Researcher: The target is an ATP-dependent zinc protease from Rubritalea, and the sequence shown may be one domain of it. The binder is a minibinder of 67 residues.

Target: MIRHRLLSTLFLSGFCIAPPSMAEEVETANEVITMGEVEAIGIVEARWHYPARIDTGATTSSIHAEKVEAFERDGEDWVRFELVNPQEKGKAKVLEKRVVRVAEIKRHGAESQKRYVVKLKARFAGREPVLEFSLADRSGYTYPLLVGRNLLRGAVVVDVSQKEVLKVKPFKKGGKK

Starting binder: MKPYKVIITKDGKEVKVLEVVSSNSVEVDGVEYEIFNEGKSVEVEVDNLDVDWDVKQISEDEVEVIV

The predicted pose of the binder on its target:
Amino acid sequence: MIRHRLLSTLFLSGFCIAPPSMAEEVETANEVITMGEVEAIGIVEARWHYPARIDTGATTSSIHAEKVEAFERDGEDWVRFELVNPQEKGKAKVLEKRVVRVAEIKRHGAESQKRYVVKLKARFAGREPVLEFSLADRSGYTYPLLVGRNLLRGAVVVDVSQKEVLKVKPFKKGGKK
Amino acid sequence: MKPYKVIITKDGKEVKVLEVVSSNSVEVDGVEYEIFNEGKSVEVEVDNLDVDWDVKQISEDEVEVIV
């Protein structure tokens, strides 16, 4: 019945230790945000919340801009444009931004158009990421802002049965001089 | 809004077919084509000025994207 065991377990560590496919930051992943098919999205440079269509079929977000004029500054491409908001009639915000890239737009029977892409800071759900927006003529659309996957990427779920489910954090009055 | 049938062709050959109710996107040879149904027409956007491509109306609810 009695057995003596003199066994030392040799621990052999292989070179192929496979950590999680993501770094430790996977353990701190952000909370999933639910959006409806339309939301109020802030644009920090304008200090406005825009009514926005949430569109999982679009890669890049798009914002209505007027008087779009490209120019060169210090050897770099820039664009000057006006942001307007149907909820802020008679007001315009003039911005100058570096052109990140230029897209080409075509429709049958029309001349091709260029659309300039710029970086703007969005505000939604307690977040203020800097994102790319194409400057488009959206005067024929209900919503001056179209939100694409570049904003939605990062744990956003869209529930098309809902509208305006995000709480809106207003811009402070007189906070920018 | 009526759906559009969108046919992607390359060298005269059909390489992809999609239905676009509101918007859709497709990648062909590393180029992304974003497609928007505007009701009376289809708008196509390519985020690259060096790509040679075109859009052609085939019928009332059908477009060809030539890549």

Where on the target does the binder sit?

Modeller: Along an exposed edge of the target that runs from Arg101 to Lys106, continuing into the loop at Arg107 and His108. The site also takes in Arg53, the loop from Asp55 to Thr60, and Arg115, Tyr141 and Arg149. It is rich in positive charge, with small and nonpolar residues such as Ala58, Ala103 and Ile105 in between. In the starting model, the binder's strand 5 pairs through its backbone with the target's Lys106 and Glu104, while its strands 3 and 4 face the loop at Asp55 to Thr60. The structures and the binding effects discussed here are all computed predictions; none has been measured.

Researcher: Begin with the binder's residue 22, in a loop near the target's Arg53. The change is S22R. What happens?

Modeller: This variant is predicted to bind better than the start, so it becomes the best design so far. Ser22 hydrogen-bonds to the target's Arg53. Arg22 gives that up and packs against Arg53 instead, although the two carry like charges. Elsewhere, the binder's Val55 gains packing on Arg107. The longer side chain probably helps by offering more surface, but the contacts explain the gain only in part.

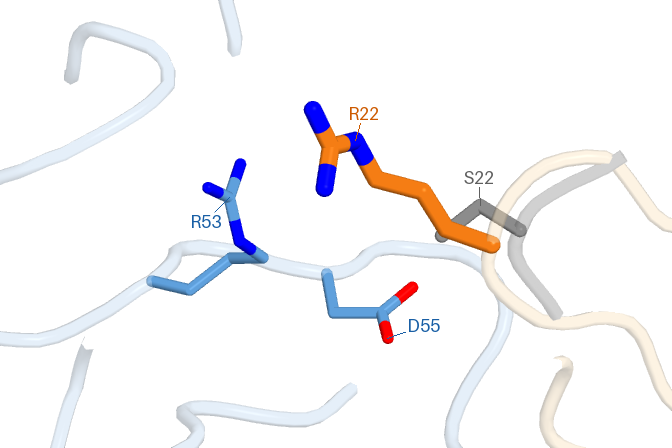
S22R in close-up, with the old side chain in gray, the new one in orange and the target's Arg53 and Asp55 in blue. These views use one predicted model apiece and draw its polar contacts as dashes; the text goes by what most predictions agree on, which may be fewer bonds.

Researcher: Next is Trp53, in a loop of the binder. What does W53F do?

Modeller: It is predicted to bind worse, and the best design so far stays as it is. Trp53 packs on the target's Glu104 and Lys106, and its backbone hydrogen-bonds to Lys106. Phe53 keeps the backbone bond and the packing on Lys106 but loses Glu104. The smaller ring likely covers less of the target here.

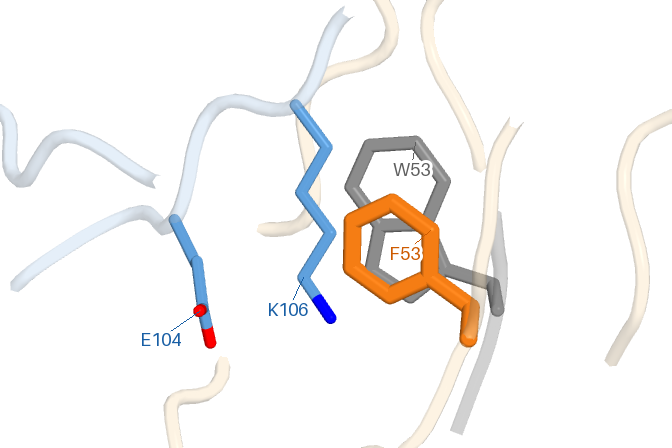
W53F in close-up, with the target's Glu104 and Lys106.

Researcher: And L49V, a change in the loop after strand 5?

Modeller: The prediction is about the same binding, so the change isn't carried forward. Leu49 packs on the target's Val102 and Glu104, whereas the shorter Val49 reaches only Glu104. Around it, the binder's Asn48 gains a backbone pairing with Val102, and Val55 loses its packing on Arg107. These gains and losses may roughly cancel.

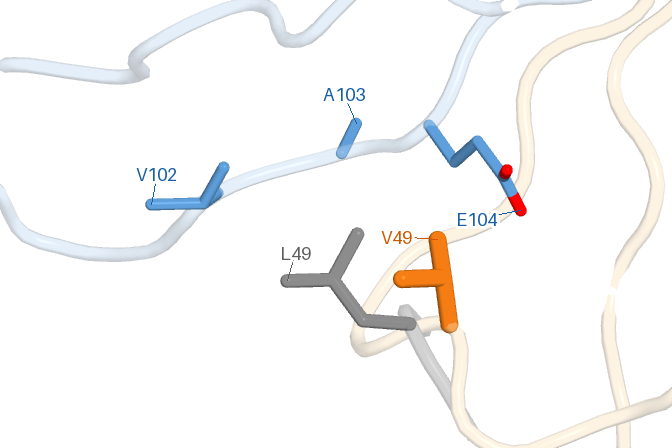
L49V in close-up, with the target's Val102, Ala103 and Glu104.

Researcher: Residue 54 starts strand 6. How does D54N compare?

Modeller: Binding is predicted to be essentially unchanged, and the best design so far stays in place. Asp54 makes only marginal contact with the target's Lys106, and so does Asn54. Two neighbours lose packing: Glu38 on Tyr141 and Val55 on Arg107. With so little contact at position 54 itself, removing its charge probably matters little.

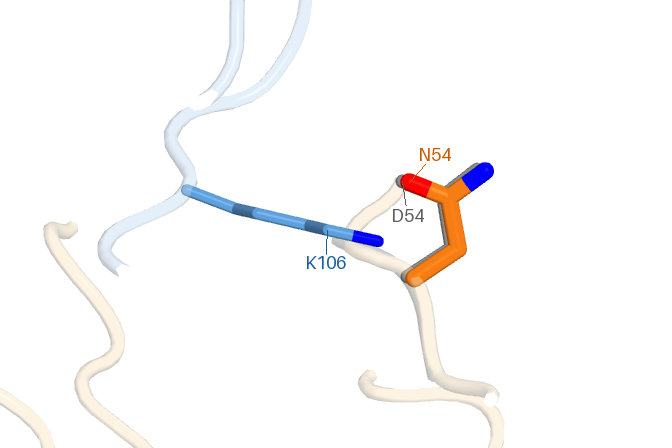
D54N in close-up, with the target's Lys106.

Researcher: One residue along strand 6, the change is V55Q. Does a polar side chain suit that spot?

Modeller: Not according to the model: this variant is predicted to bind worse and is set aside. Val55 packs on the target's Lys106 and Arg107. Gln55 keeps that packing, and its side chain adds a hydrogen bond to the backbone of Lys106. Asp54 also gains a salt bridge with Lys106, but the backbone of the binder's Gln57 loses its hydrogen bond to His108. That loss may contribute, though the contacts as a whole don't clearly account for the result.

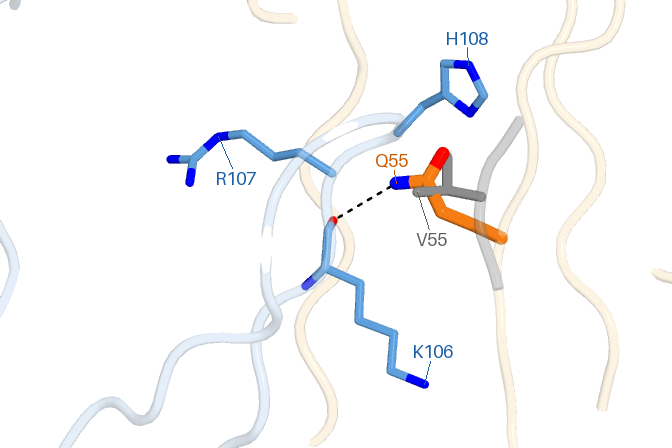
V55Q in close-up, with the target's Lys106, Arg107 and His108.

Researcher: Now Glu38, in the loop after strand 4. What about E38R?

Modeller: It is predicted to bind worse, so Glu38 stays. Glu38 forms a salt bridge with the target's Arg107, and it hydrogen-bonds to and packs on Tyr141. Arg38 keeps both contacts with Tyr141 but loses the salt bridge, and the binder's Phe36 no longer packs on Ala58. The likely reason is charge: a positive side chain can't pair with Arg107 as a negative one does.

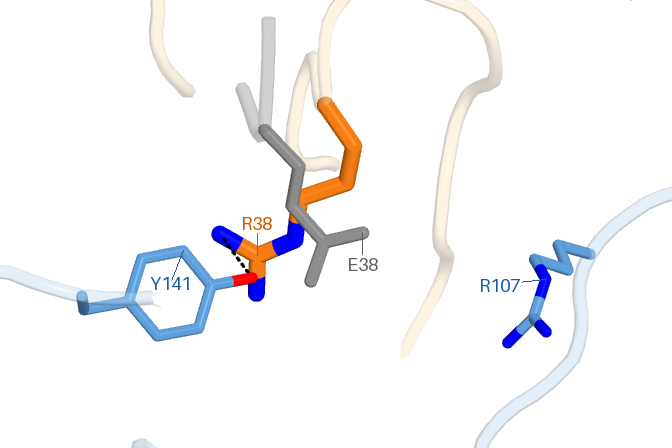
E38R in close-up, with the target's Arg107 and Tyr141.

Researcher: Strand 5 has a glutamate too, at position 43. Try E43N.

Modeller: Worse binding is predicted, and the best design so far is kept. Glu43 packs on the target's Ile105 and Arg107 and forms salt bridges with Arg107 and Arg115. Asn43 retains only the packing on Ile105, and Val55 loses its packing on Arg107. Asparagine is polar but uncharged, so the loss of both salt bridges is a reasonable explanation.

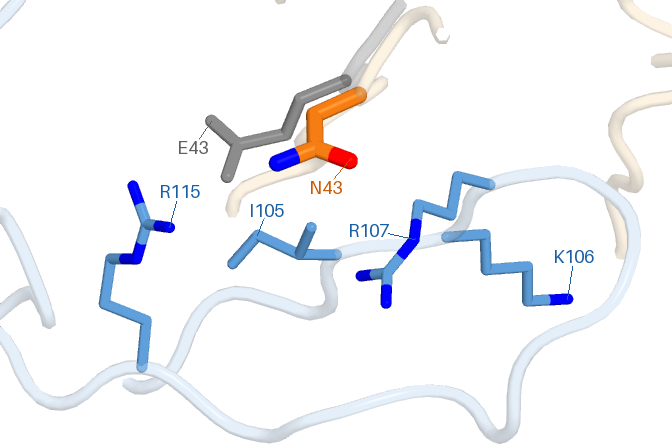
E43N in close-up, with the target's Ile105, Lys106, Arg107 and Arg115.

Researcher: F36Y, on strand 4, keeps the aromatic ring and adds a hydroxyl. What does that do?

Modeller: This variant is predicted to bind worse, and Phe36 remains. Phe36 packs on the target's Ala58, and so does Tyr36. No other contact is listed as changed, so the contacts don't explain the result.

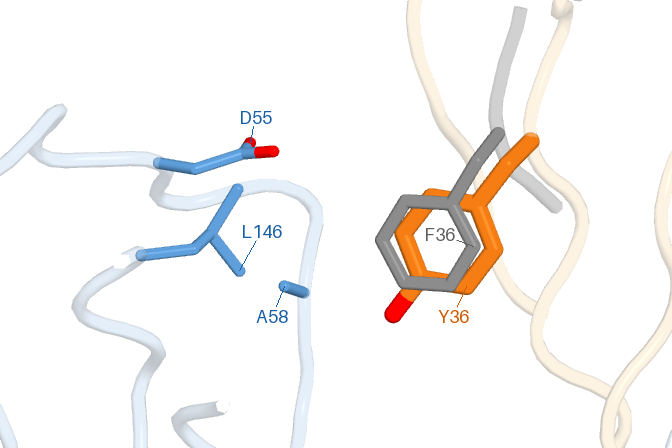
F36Y in close-up, with the target's Asp55, Ala58 and Leu146.

Researcher: Asp47 sits in the loop just after strand 5. How does D47S fare?

Modeller: It is predicted to bind better and becomes the best design so far, now carrying both S22R and D47S. Asp47 has a salt bridge with the target's Arg101 and packs on Arg101 and Ala103. Ser47 replaces all of that with a hydrogen bond to Arg101. Packing also disappears elsewhere, from Glu38 on Tyr141 and from Val55 on Lys106. On contacts alone this looks like a loss, so the reason for the gain remains open.

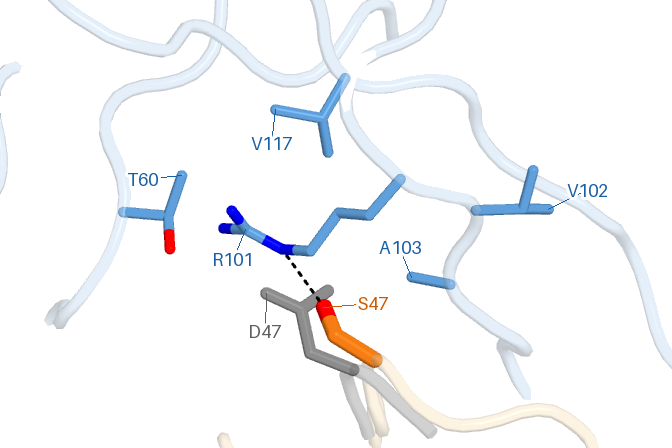
D47S in close-up, with the target's Thr60, Arg101, Val102, Ala103 and Val117.

Researcher: Ser23, on strand 3, lies close to the target's Asp55. Would the opposite charge help there, with S23R?

Modeller: No, it is predicted to bind far worse, and the best design so far is unchanged. Ser23 hydrogen-bonds to Asp55. Arg23 loses that bond and packs on Asp55, Gly57 and Ala58 instead. Nearby, Ser25 loses its hydrogen bond to the target's Arg149, and both Glu32 and Glu34 lose their packing on Thr59, while Val55 gains packing on Lys106. The large side chain probably disturbs a close fit, at a cost its new packing doesn't repay.

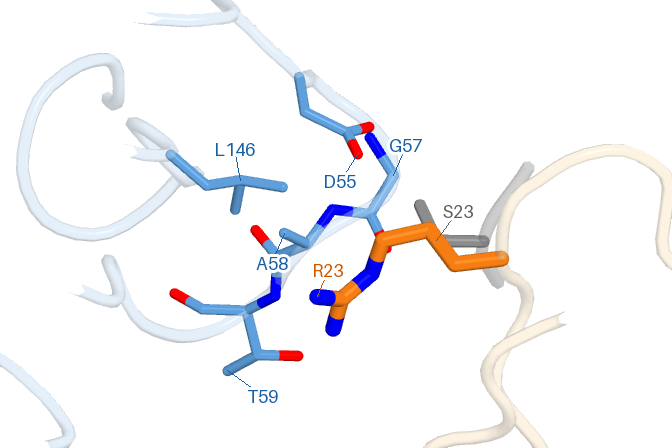
S23R in close-up, with the target's Asp55, Gly57, Ala58, Thr59 and Leu146.

Researcher: V42Y puts a large aromatic residue at the start of strand 5. What is the outcome?

Modeller: Worse predicted binding, so Val42 is retained. Val42 makes only slight contact with the target's Lys106 and Arg107. Tyr42 packs on Arg107 and His108, its backbone hydrogen-bonds to Arg107, and its side chain hydrogen-bonds to the backbone of His108. Glu38, Ser47 and Val55 also gain packing, on Tyr141, Arg101 and Lys106 respectively. The one listed loss is Glu34's hydrogen bond to the backbone of Thr60. The contacts mostly point the other way, and they don't explain the prediction.

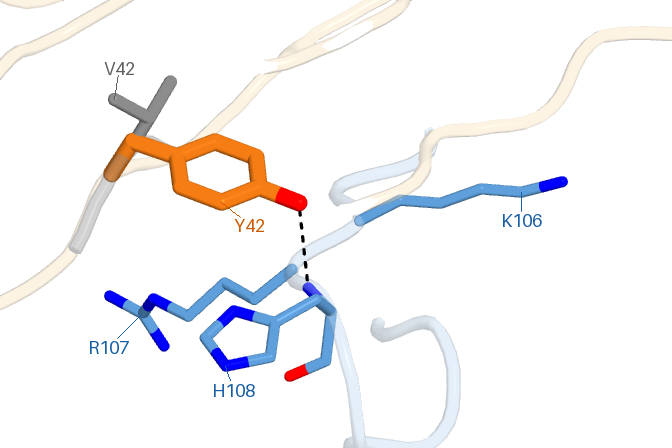
V42Y in close-up, with the target's Lys106, Arg107 and His108.

Researcher: In the middle of strand 5, E45M exchanges a charge for a nonpolar side chain. Is that a fair trade?

Modeller: More than fair: this variant is predicted to bind far better, and it becomes the best design so far. Glu45 packs on the target's Ala103 and Ile105 and has a salt bridge with Arg115. Met45 gives up the salt bridge and keeps the packing. On strand 3 and next to it, Arg22 gains packing on Asp55, Ser23 on Ala58, and Asn24 a backbone pairing with Gly57. Two hydrogen bonds go, from Glu34 to the backbone of Thr59 and from Glu38 to Tyr141. A nonpolar side chain probably suits Ala103 and Ile105 better than a charged one.

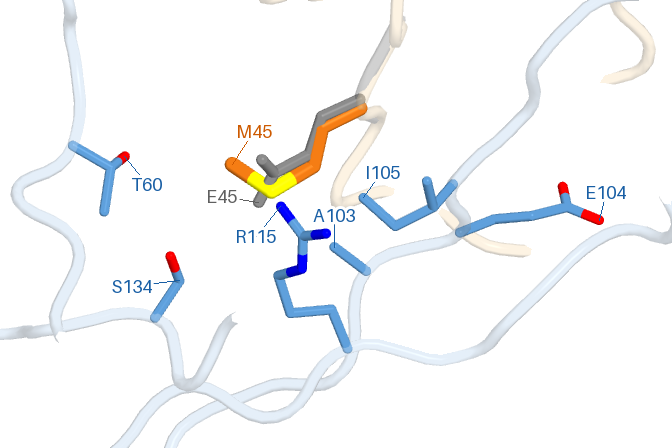
E45M in close-up, with the target's Thr60, Ala103, Glu104, Ile105, Arg115 and Ser134.

Researcher: Back on strand 4, how much does Glu34 contribute? The change is E34A.

Modeller: It is predicted to bind worse, so Glu34 stays. Glu34 packs on the target's Thr59 and hydrogen-bonds to Thr60, both side chain and backbone. Ala34 has no lasting contact with the target. The gains around Arg22, Ser23 and Asn24 that came with Met45 vanish as well. Alanine is probably too short and too nonpolar to replace what the glutamate does.

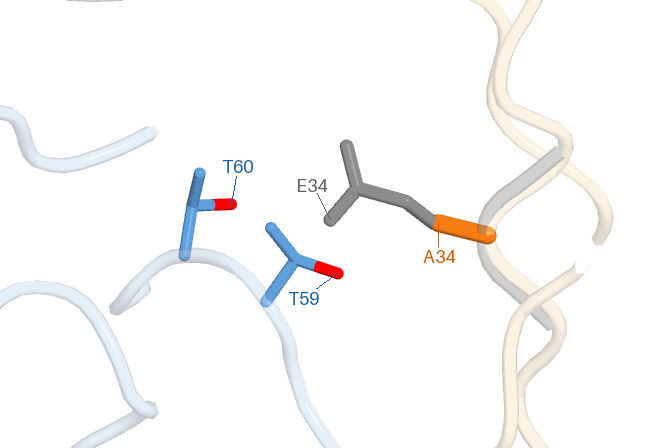
E34A in close-up, with the target's Thr59 and Thr60.

Researcher: Return to position 43, this time with the charge reversed: E43K.

Modeller: Worse binding is predicted again, and the best design so far holds. Glu43 still has its salt bridges with the target's Arg107 and Arg115. Lys43 packs on Ile105 and Arg107 as Glu43 does, but puts a like charge beside both arginines. Glu34 gains a hydrogen bond to the backbone of Thr59, while Ser23, Asn24 and Ser25 each lose a contact with the loop at Gly57 to Thr59. Repulsion in place of attraction is the likely reason, in keeping with E43N.

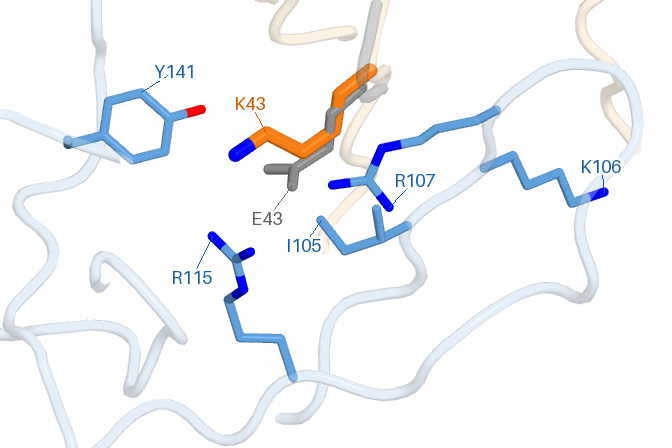
E43K in close-up, with the target's Ile105, Lys106, Arg107, Arg115 and Tyr141.

Researcher: And position 38 again, now with a nonpolar residue, E38V?

Modeller: This one is predicted to bind far worse, and Glu38 is kept. In the best design so far, Glu38 packs on the target's Arg107 and forms a salt bridge with it. For Val38 the model doesn't settle on a reliable placement of the binder, so its new contacts can't be read. Valine can't form a salt bridge, which fits the result for E38R, but that is only an inference.

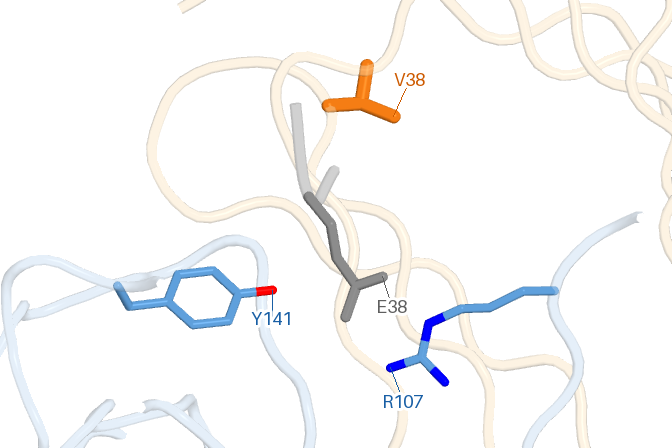
E38V in close-up, laid onto the earlier design's pose, with the target's Arg107 and Tyr141.

Researcher: Which design comes out best overall?

Modeller: The one carrying S22R, D47S and E45M. It is predicted to bind far better than the start, and its modelled interface is confident.

Final binder: MKPYKVIITKDGKEVKVLEVVRSNSVEVDGVEYEIFNEGKSVEVMVSNLDVDWDVKQISEDEVEVIV

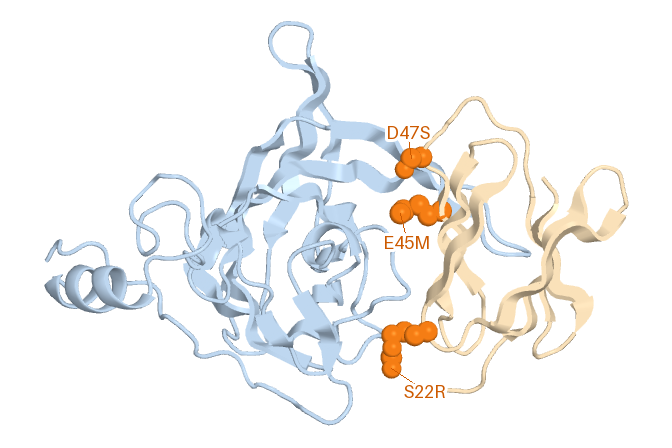
The whole complex, with the target in pale blue, the binder in pale orange and the side chains that differ from the start shown as orange spheres.

Researcher: What, then, does this target want from a binder?

Modeller: The predictions favor negative charge where the binder meets Arg107 and Arg115. Glu38 and Glu43 each did better than both replacements tried, so avoid positive or uncharged side chains there. That isn't a rule for every glutamate near an arginine: at position 45, over Ala103 and Ile105, methionine is strongly favored despite losing a salt bridge with Arg115.

Facing the loop from Asp55 to Thr60, they favor a small serine at 23, where arginine is costly, and a glutamate at 34, which reaches Thr59 and Thr60. At 22, beside Arg53, a long arginine is preferred to serine. Near Lys106, keep the broad tryptophan at 53 and the nonpolar valine at 55.

Some preferences come without a clear reason: serine over aspartate at 47, phenylalanine over tyrosine at 36, and valine over tyrosine at 42. The last is a warning that added contacts don't guarantee better predicted binding. Positions 49 and 54 tolerate the modest changes tried. Finally, the backbone pairing of Val44 and Val46 with Lys106 and Glu104 runs through the final model, and although no variant tests it, it seems sensible to preserve.